User: The target is a morphogenetic protein from Gammaproteobacteria.

Target sequence: MKERPILFNTQMVKAILEGRKTQTRRIINPQPTFKENTGFHWKGYMYGIGSDYAETMHNFTNRNCPFGRVGDQLWVRETFAIVPETAYRHSEVNKLNHPNDQELSIIYKQGFHLSKSGFSWKPSIHMPRWASRILLEITNVRVERLTDISVKDALSEGIEHKSMNCPRHEFFQLWNSVYGDMAHEQNNWVWVVEFKQV

Starting binder sequence: MSSLSSSSSEAMSSMDLAAKELVMELKDAIESGDADKLSPEEKEIYRAAIERLLRHSSSSDSSFRSWLRSLLERLSQ

Expert: All structures and binding outcomes here are computational estimates, and none has been measured.

User: Does K37I leave the binder's affinity intact?

Expert: No, predicted affinity drops. The binder's loop residue Lys37 sits near the target's Lys116, a like charge. Isoleucine removes that charge, which might seem helpful, yet the variant has no reliable docked position. The contacts don't explain the loss.

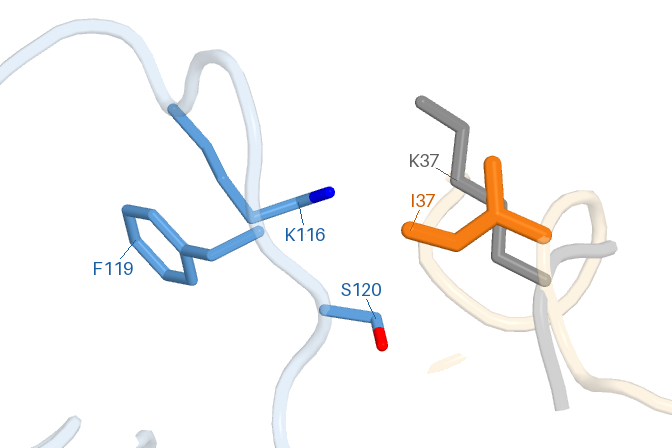
K37I near the target's Lys116, Phe119 and Ser120, with the old side chain gray, the new one orange and target residues blue. Throughout, dashed lines are the polar contacts of just the one model drawn; the text follows the consensus of the predictions, so the two can differ.

User: Is Y46H tolerated without loss of affinity?

Expert: No, some affinity is lost in the prediction. Tyr46, in the binder's second helix, rests against the target's Pro123, and with histidine the placement becomes uncertain. Aromatic rings stack well on proline, and the smaller, more polar ring may cover it less effectively.

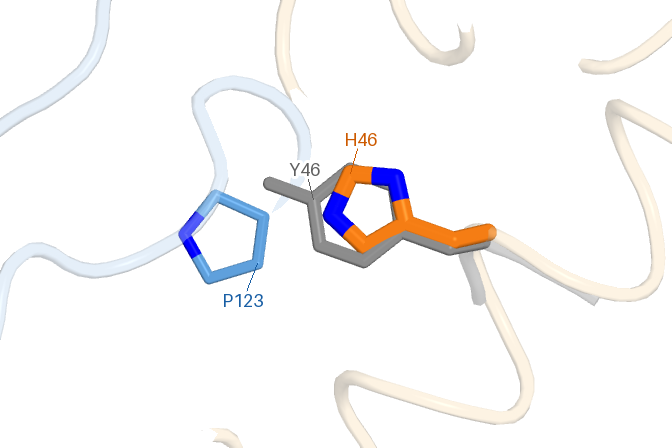
Y46H beside the target's Pro123.

User: If E42R and H56I were made together, would binding suffer?

Expert: Yes, predicted binding would suffer badly, with no dependable binding mode left. In the binder's second helix, Glu42 forms a salt bridge with the target's Lys122 and lies against Pro123, while His56 only grazes the target's Asn29. Facing a lysine with arginine is the likelier culprit, but the paired changes can't be separated.

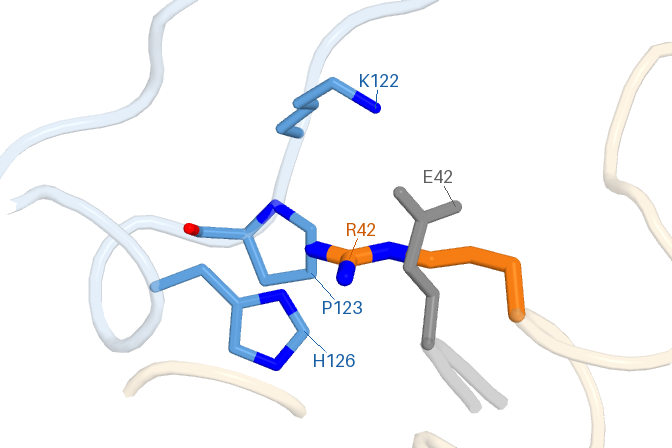
E42R with the target's Lys122, Pro123 and His126.

User: Does E10H preserve affinity?

Expert: Yes, modelled affinity is essentially intact. Glu10, early in the binder's first helix, has no lasting contact, and histidine merely brushes the target's Asn64. With no clear gain, the parent sequence stays.

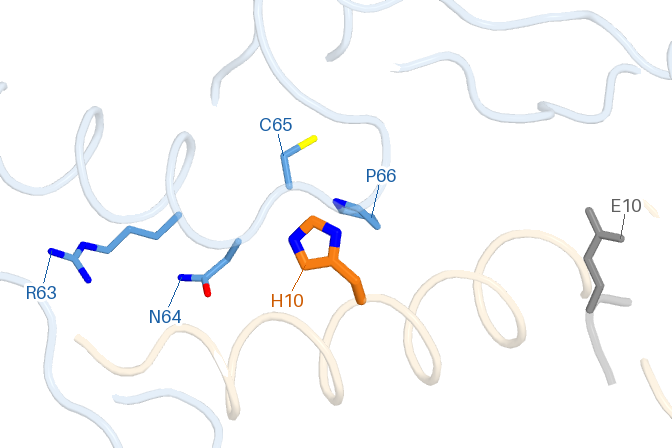
E10H near the target's Arg63, Asn64, Cys65 and Pro66.

User: Is A11S tolerated?

Expert: Yes, with predicted affinity about the same. Neither alanine nor serine at this first-helix position engages the target consistently, so the added hydroxyl seems to have little to offer. It isn't kept.

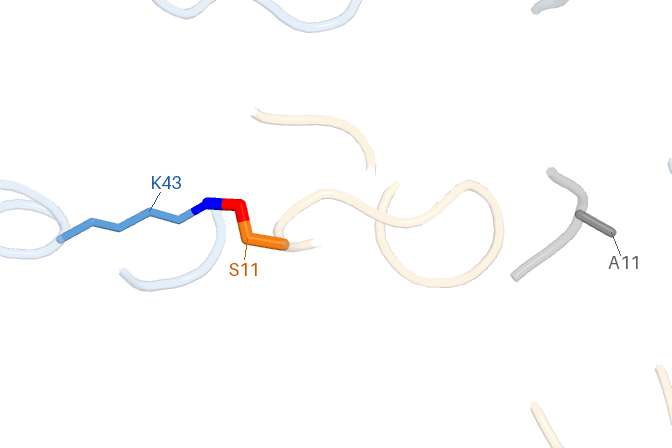
A11S with the target's Lys43.

User: Would binding suffer with E21Y and F64K together?

Expert: Yes, it is predicted to weaken. The binder's Glu21, in the first helix, forms a salt bridge with the target's Arg26, hydrogen-bonds to Asn9 and touches Leu7 and Phe8. Tyrosine gives up those polar bonds and lies against the target's Leu7, Phe8, Asn9 and Val178. In the binder's third helix, Phe64 covers the target's Val178, Tyr179 and Gly180, whereas lysine hardly reaches Tyr179.

The binder also shifts: its Leu17 leaves the target's Pro66 and Phe67 for Tyr179, its Leu22 loses the target's Leu7, and its Asp28 pairs with the target's Lys109. Either change could be responsible.

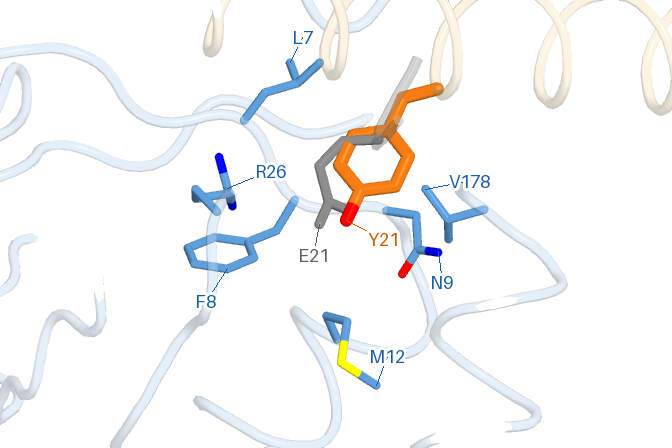
E21Y among the target's Leu7, Phe8, Asn9, Met12, Arg26 and Val178.

User: Does D34Q leave affinity intact?

Expert: No, computed affinity falls sharply. Asp34, in a binder loop, makes a salt bridge with the target's Lys116. Neutral glutamine cannot supply that pairing, and the variant finds no convincing placement, suggesting that the negative charge helps anchor the loop.

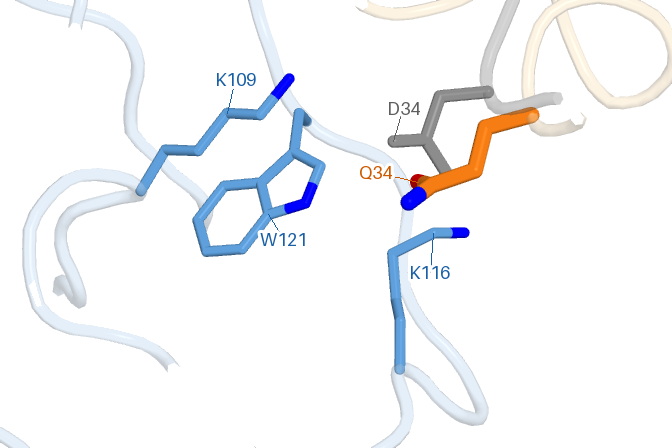
D34Q with the target's Lys109, Lys116 and Trp121.

User: Can the binder take Y46R without losing affinity?

Expert: No, the predicted loss is large. The tyrosine ring that covers the target's Pro123 is gone, and the docking is again uncertain. Arginine also brings a positive charge near the target's Lys122, which may be why it fares worse than histidine.

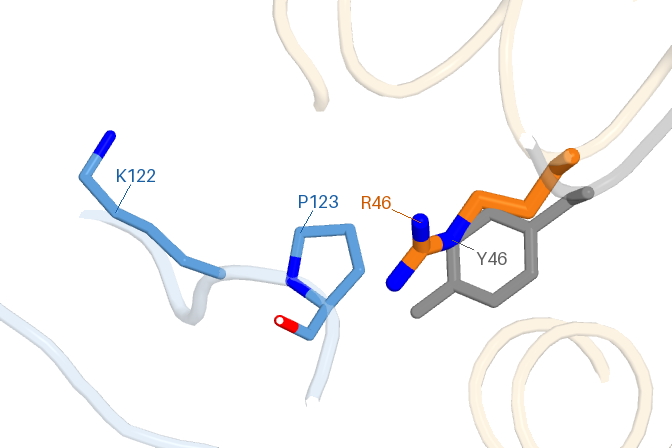
Y46R beside the target's Lys122 and Pro123.

User: If K20P were made, would binding suffer?

Expert: No, predicted binding would actually improve greatly. Lys20, in the binder's first helix, lies against the target's Val178 and Tyr179, and proline keeps the Tyr179 contact. Proline usually disrupts helices, and no new contact accounts for the gain. Perhaps a compact, uncharged ring suits this hydrophobic patch, or it reshapes the helix favorably. K20P enters the parent sequence.

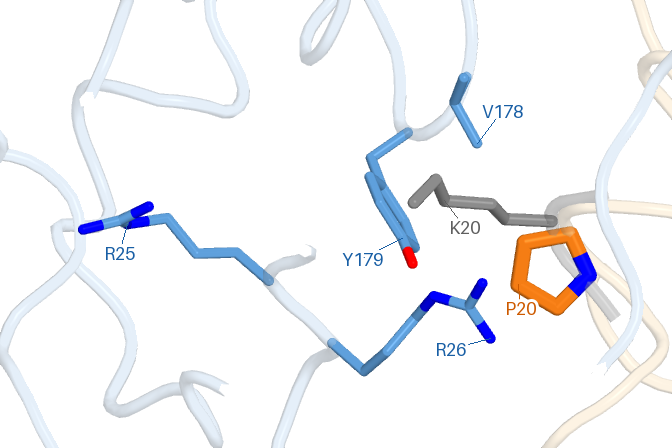
K20P with the target's Arg25, Arg26, Val178 and Tyr179.

User: Does affinity hold with E25N?

Expert: No, it drops steeply in the prediction. In the parent sequence, first-helix Glu25 hydrogen-bonds to the target's Thr79 and to both the side chain and backbone of Ser124, while nestling against Pro123 and Ser124. Asparagine still bonds to Thr79 and Ser124 but loses the backbone bond and the close fit.

The binder shifts, and despite some new contacts elsewhere, its Glu42 loses the salt bridge to the target's Lys122 and its Glu21 no longer rests on the target's Arg26. Shorter reach, lost charge or both may matter.

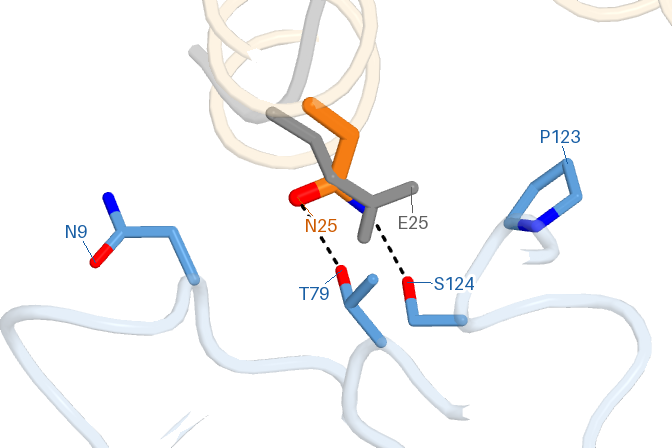
E25N with the target's Asn9, Thr79, Pro123 and Ser124.

User: Is E25Q tolerated?

Expert: No, much of the predicted affinity is lost. Glutamine keeps the bonds to the target's Ser124 but loses Thr79 and the snug fit against Pro123 and Ser124. The binder's Glu21 again stops resting on the target's Arg26, though its His56 settles against the target's Asn29. Since glutamine matches glutamate's length, both amides together suggest that the carboxylate itself matters.

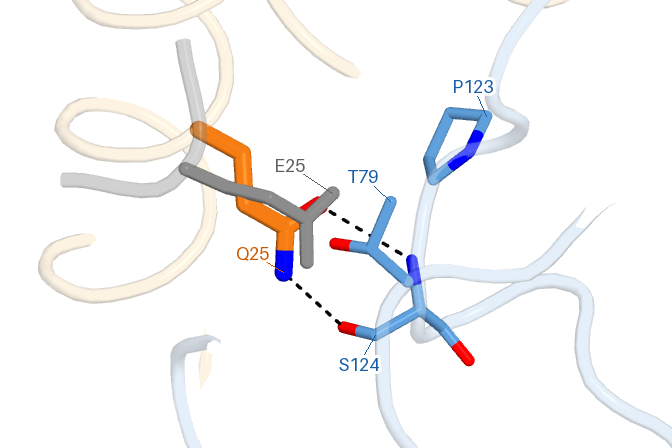
E25Q with the target's Thr79, Pro123 and Ser124.

User: Would E21F together with E42D hurt binding?

Expert: No, modelled binding improves. The binder's Phe21 gives up glutamate's salt bridge to the target's Arg26, its hydrogen bonds to Asn9 and its contact with Leu7. It instead presses against the target's Met12 and Arg26, both good partners for an aromatic ring, and the binder's Met24 now reaches Met12 too. The binder's Asp42 retains glutamate's contacts with the target's Lys122 and Pro123.

The new hydrophobic cluster is a plausible explanation, though neither change is tested alone. Both join K20P in the parent sequence.

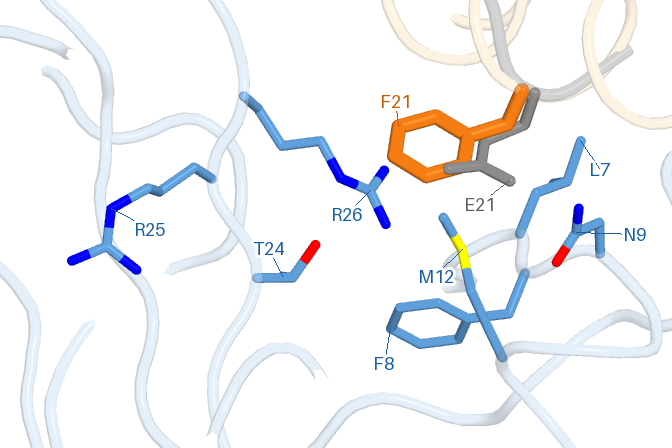
E21F among target residues including Leu7, Asn9, Met12 and Arg26.

User: Do L22R and K27E together leave affinity intact?

Expert: No, predicted affinity drops a long way. Both lie in the binder's first helix. Leu22 sits against the target's Leu7 and Ile125, and arginine keeps only Ile125, which the binder's Ile45 now also touches. Binder position 27 just skims the target's Ser177 with either residue. A charge in a hydrophobic spot probably costs the most, but K27E may contribute.

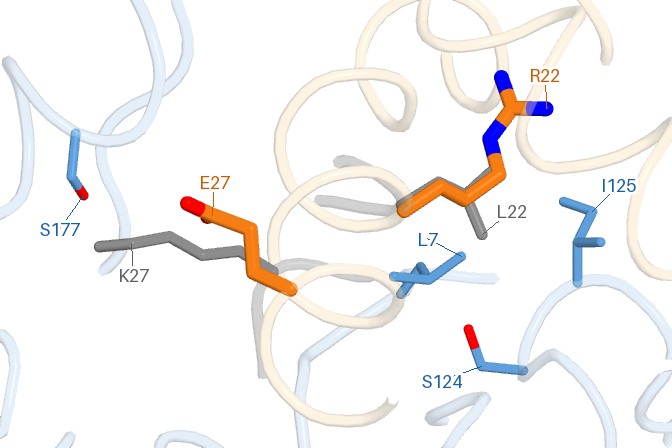
L22R and K27E with the target's Leu7, Ser124, Ile125 and Ser177.

User: Is A48Q tolerated without loss of affinity?

Expert: Yes, computed affinity barely moves. This position in the binder's second helix makes no stable target contact before or after, which probably explains the indifference. The parent sequence keeps alanine.

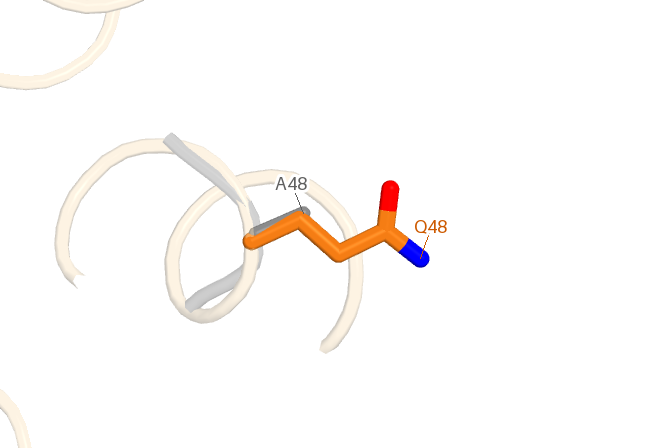
A48Q, with no target residue close enough to be drawn.

User: If S9A and L38I were made, would binding suffer?

Expert: No, it is expected to hold steady. Binder position 9, in the first helix, has no regular partner either way. The binder's loop residue Leu38 lightly touches the target's Trp121, and isoleucine loses that marginal contact at little apparent cost. Neither change is carried forward.

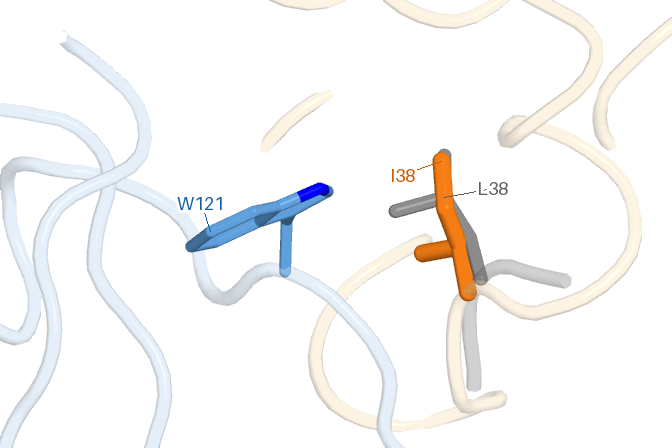
L38I near the target's Trp121.

User: Does affinity stay intact with F21Y and L22T?

Expert: No, it declines in the prediction. The binder's Tyr21 still rests on the target's Arg26 and adds a hydrogen bond to it, but both Tyr21 and the binder's Met24 lose the target's Met12. The binder's Thr22 loses the target's Ile125 and scarcely meets Leu7. Both changes add polarity and appear to thin the hydrophobic contact, so the blame can't be assigned to one.

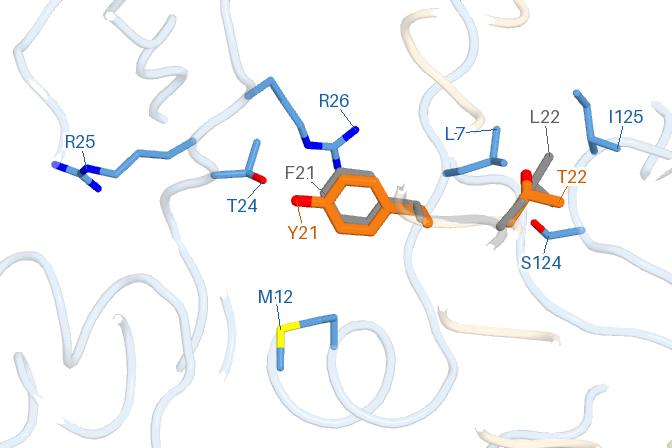
F21Y and L22T with target residues including Leu7, Met12, Arg26 and Ile125.

User: Which design comes out best, and what does this target want from a binder?

Expert: The best carries K20P, E21F and E42D. It has a confidently modelled interface and is predicted to bind far better than the starting binder.

Final binder sequence: MSSLSSSSSEAMSSMDLAAPFLVMELKDAIESGDADKLSPEDKEIYRAAIERLLRHSSSSDSSFRSWLRSLLERLSQ

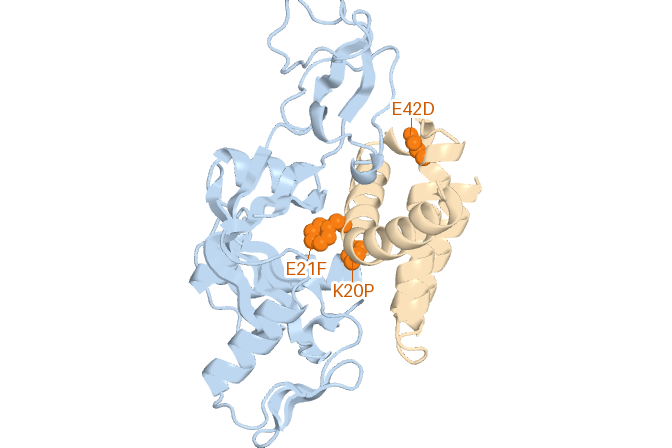
The whole final complex, with the target pale blue, the binder pale orange and side chains that differ from the start as orange spheres.

The predictions favor a largely nonpolar face on the binder's first helix: Pro20 against the target's Val178 and Tyr179, Phe21 against Met12 and Arg26, and Leu22 against Leu7 and Ile125. Binder Tyr46 suits the target's Pro123, and binder Phe64 covers the target's Val178 to Gly180, although the evidence at 21, 22 and 64 comes only from paired changes. The binder's Leu17, Met24 and Ile45 add contacts but are untested.

They also favor well-placed acids on the binder: Glu25 for the target's Thr79 and Ser124, Asp34 for Lys109 and Lys116, and aspartate or glutamate at 42 for Lys122.

On the binder, they argue against amides at 25 or 34, histidine or arginine at 46, isoleucine at 37 and, less certainly, arginine at 42, tyrosine at 21 and polar side chains at 22 or 64. Positions 9, 10, 11, 38 and 48 accept the changes tried with little predicted effect.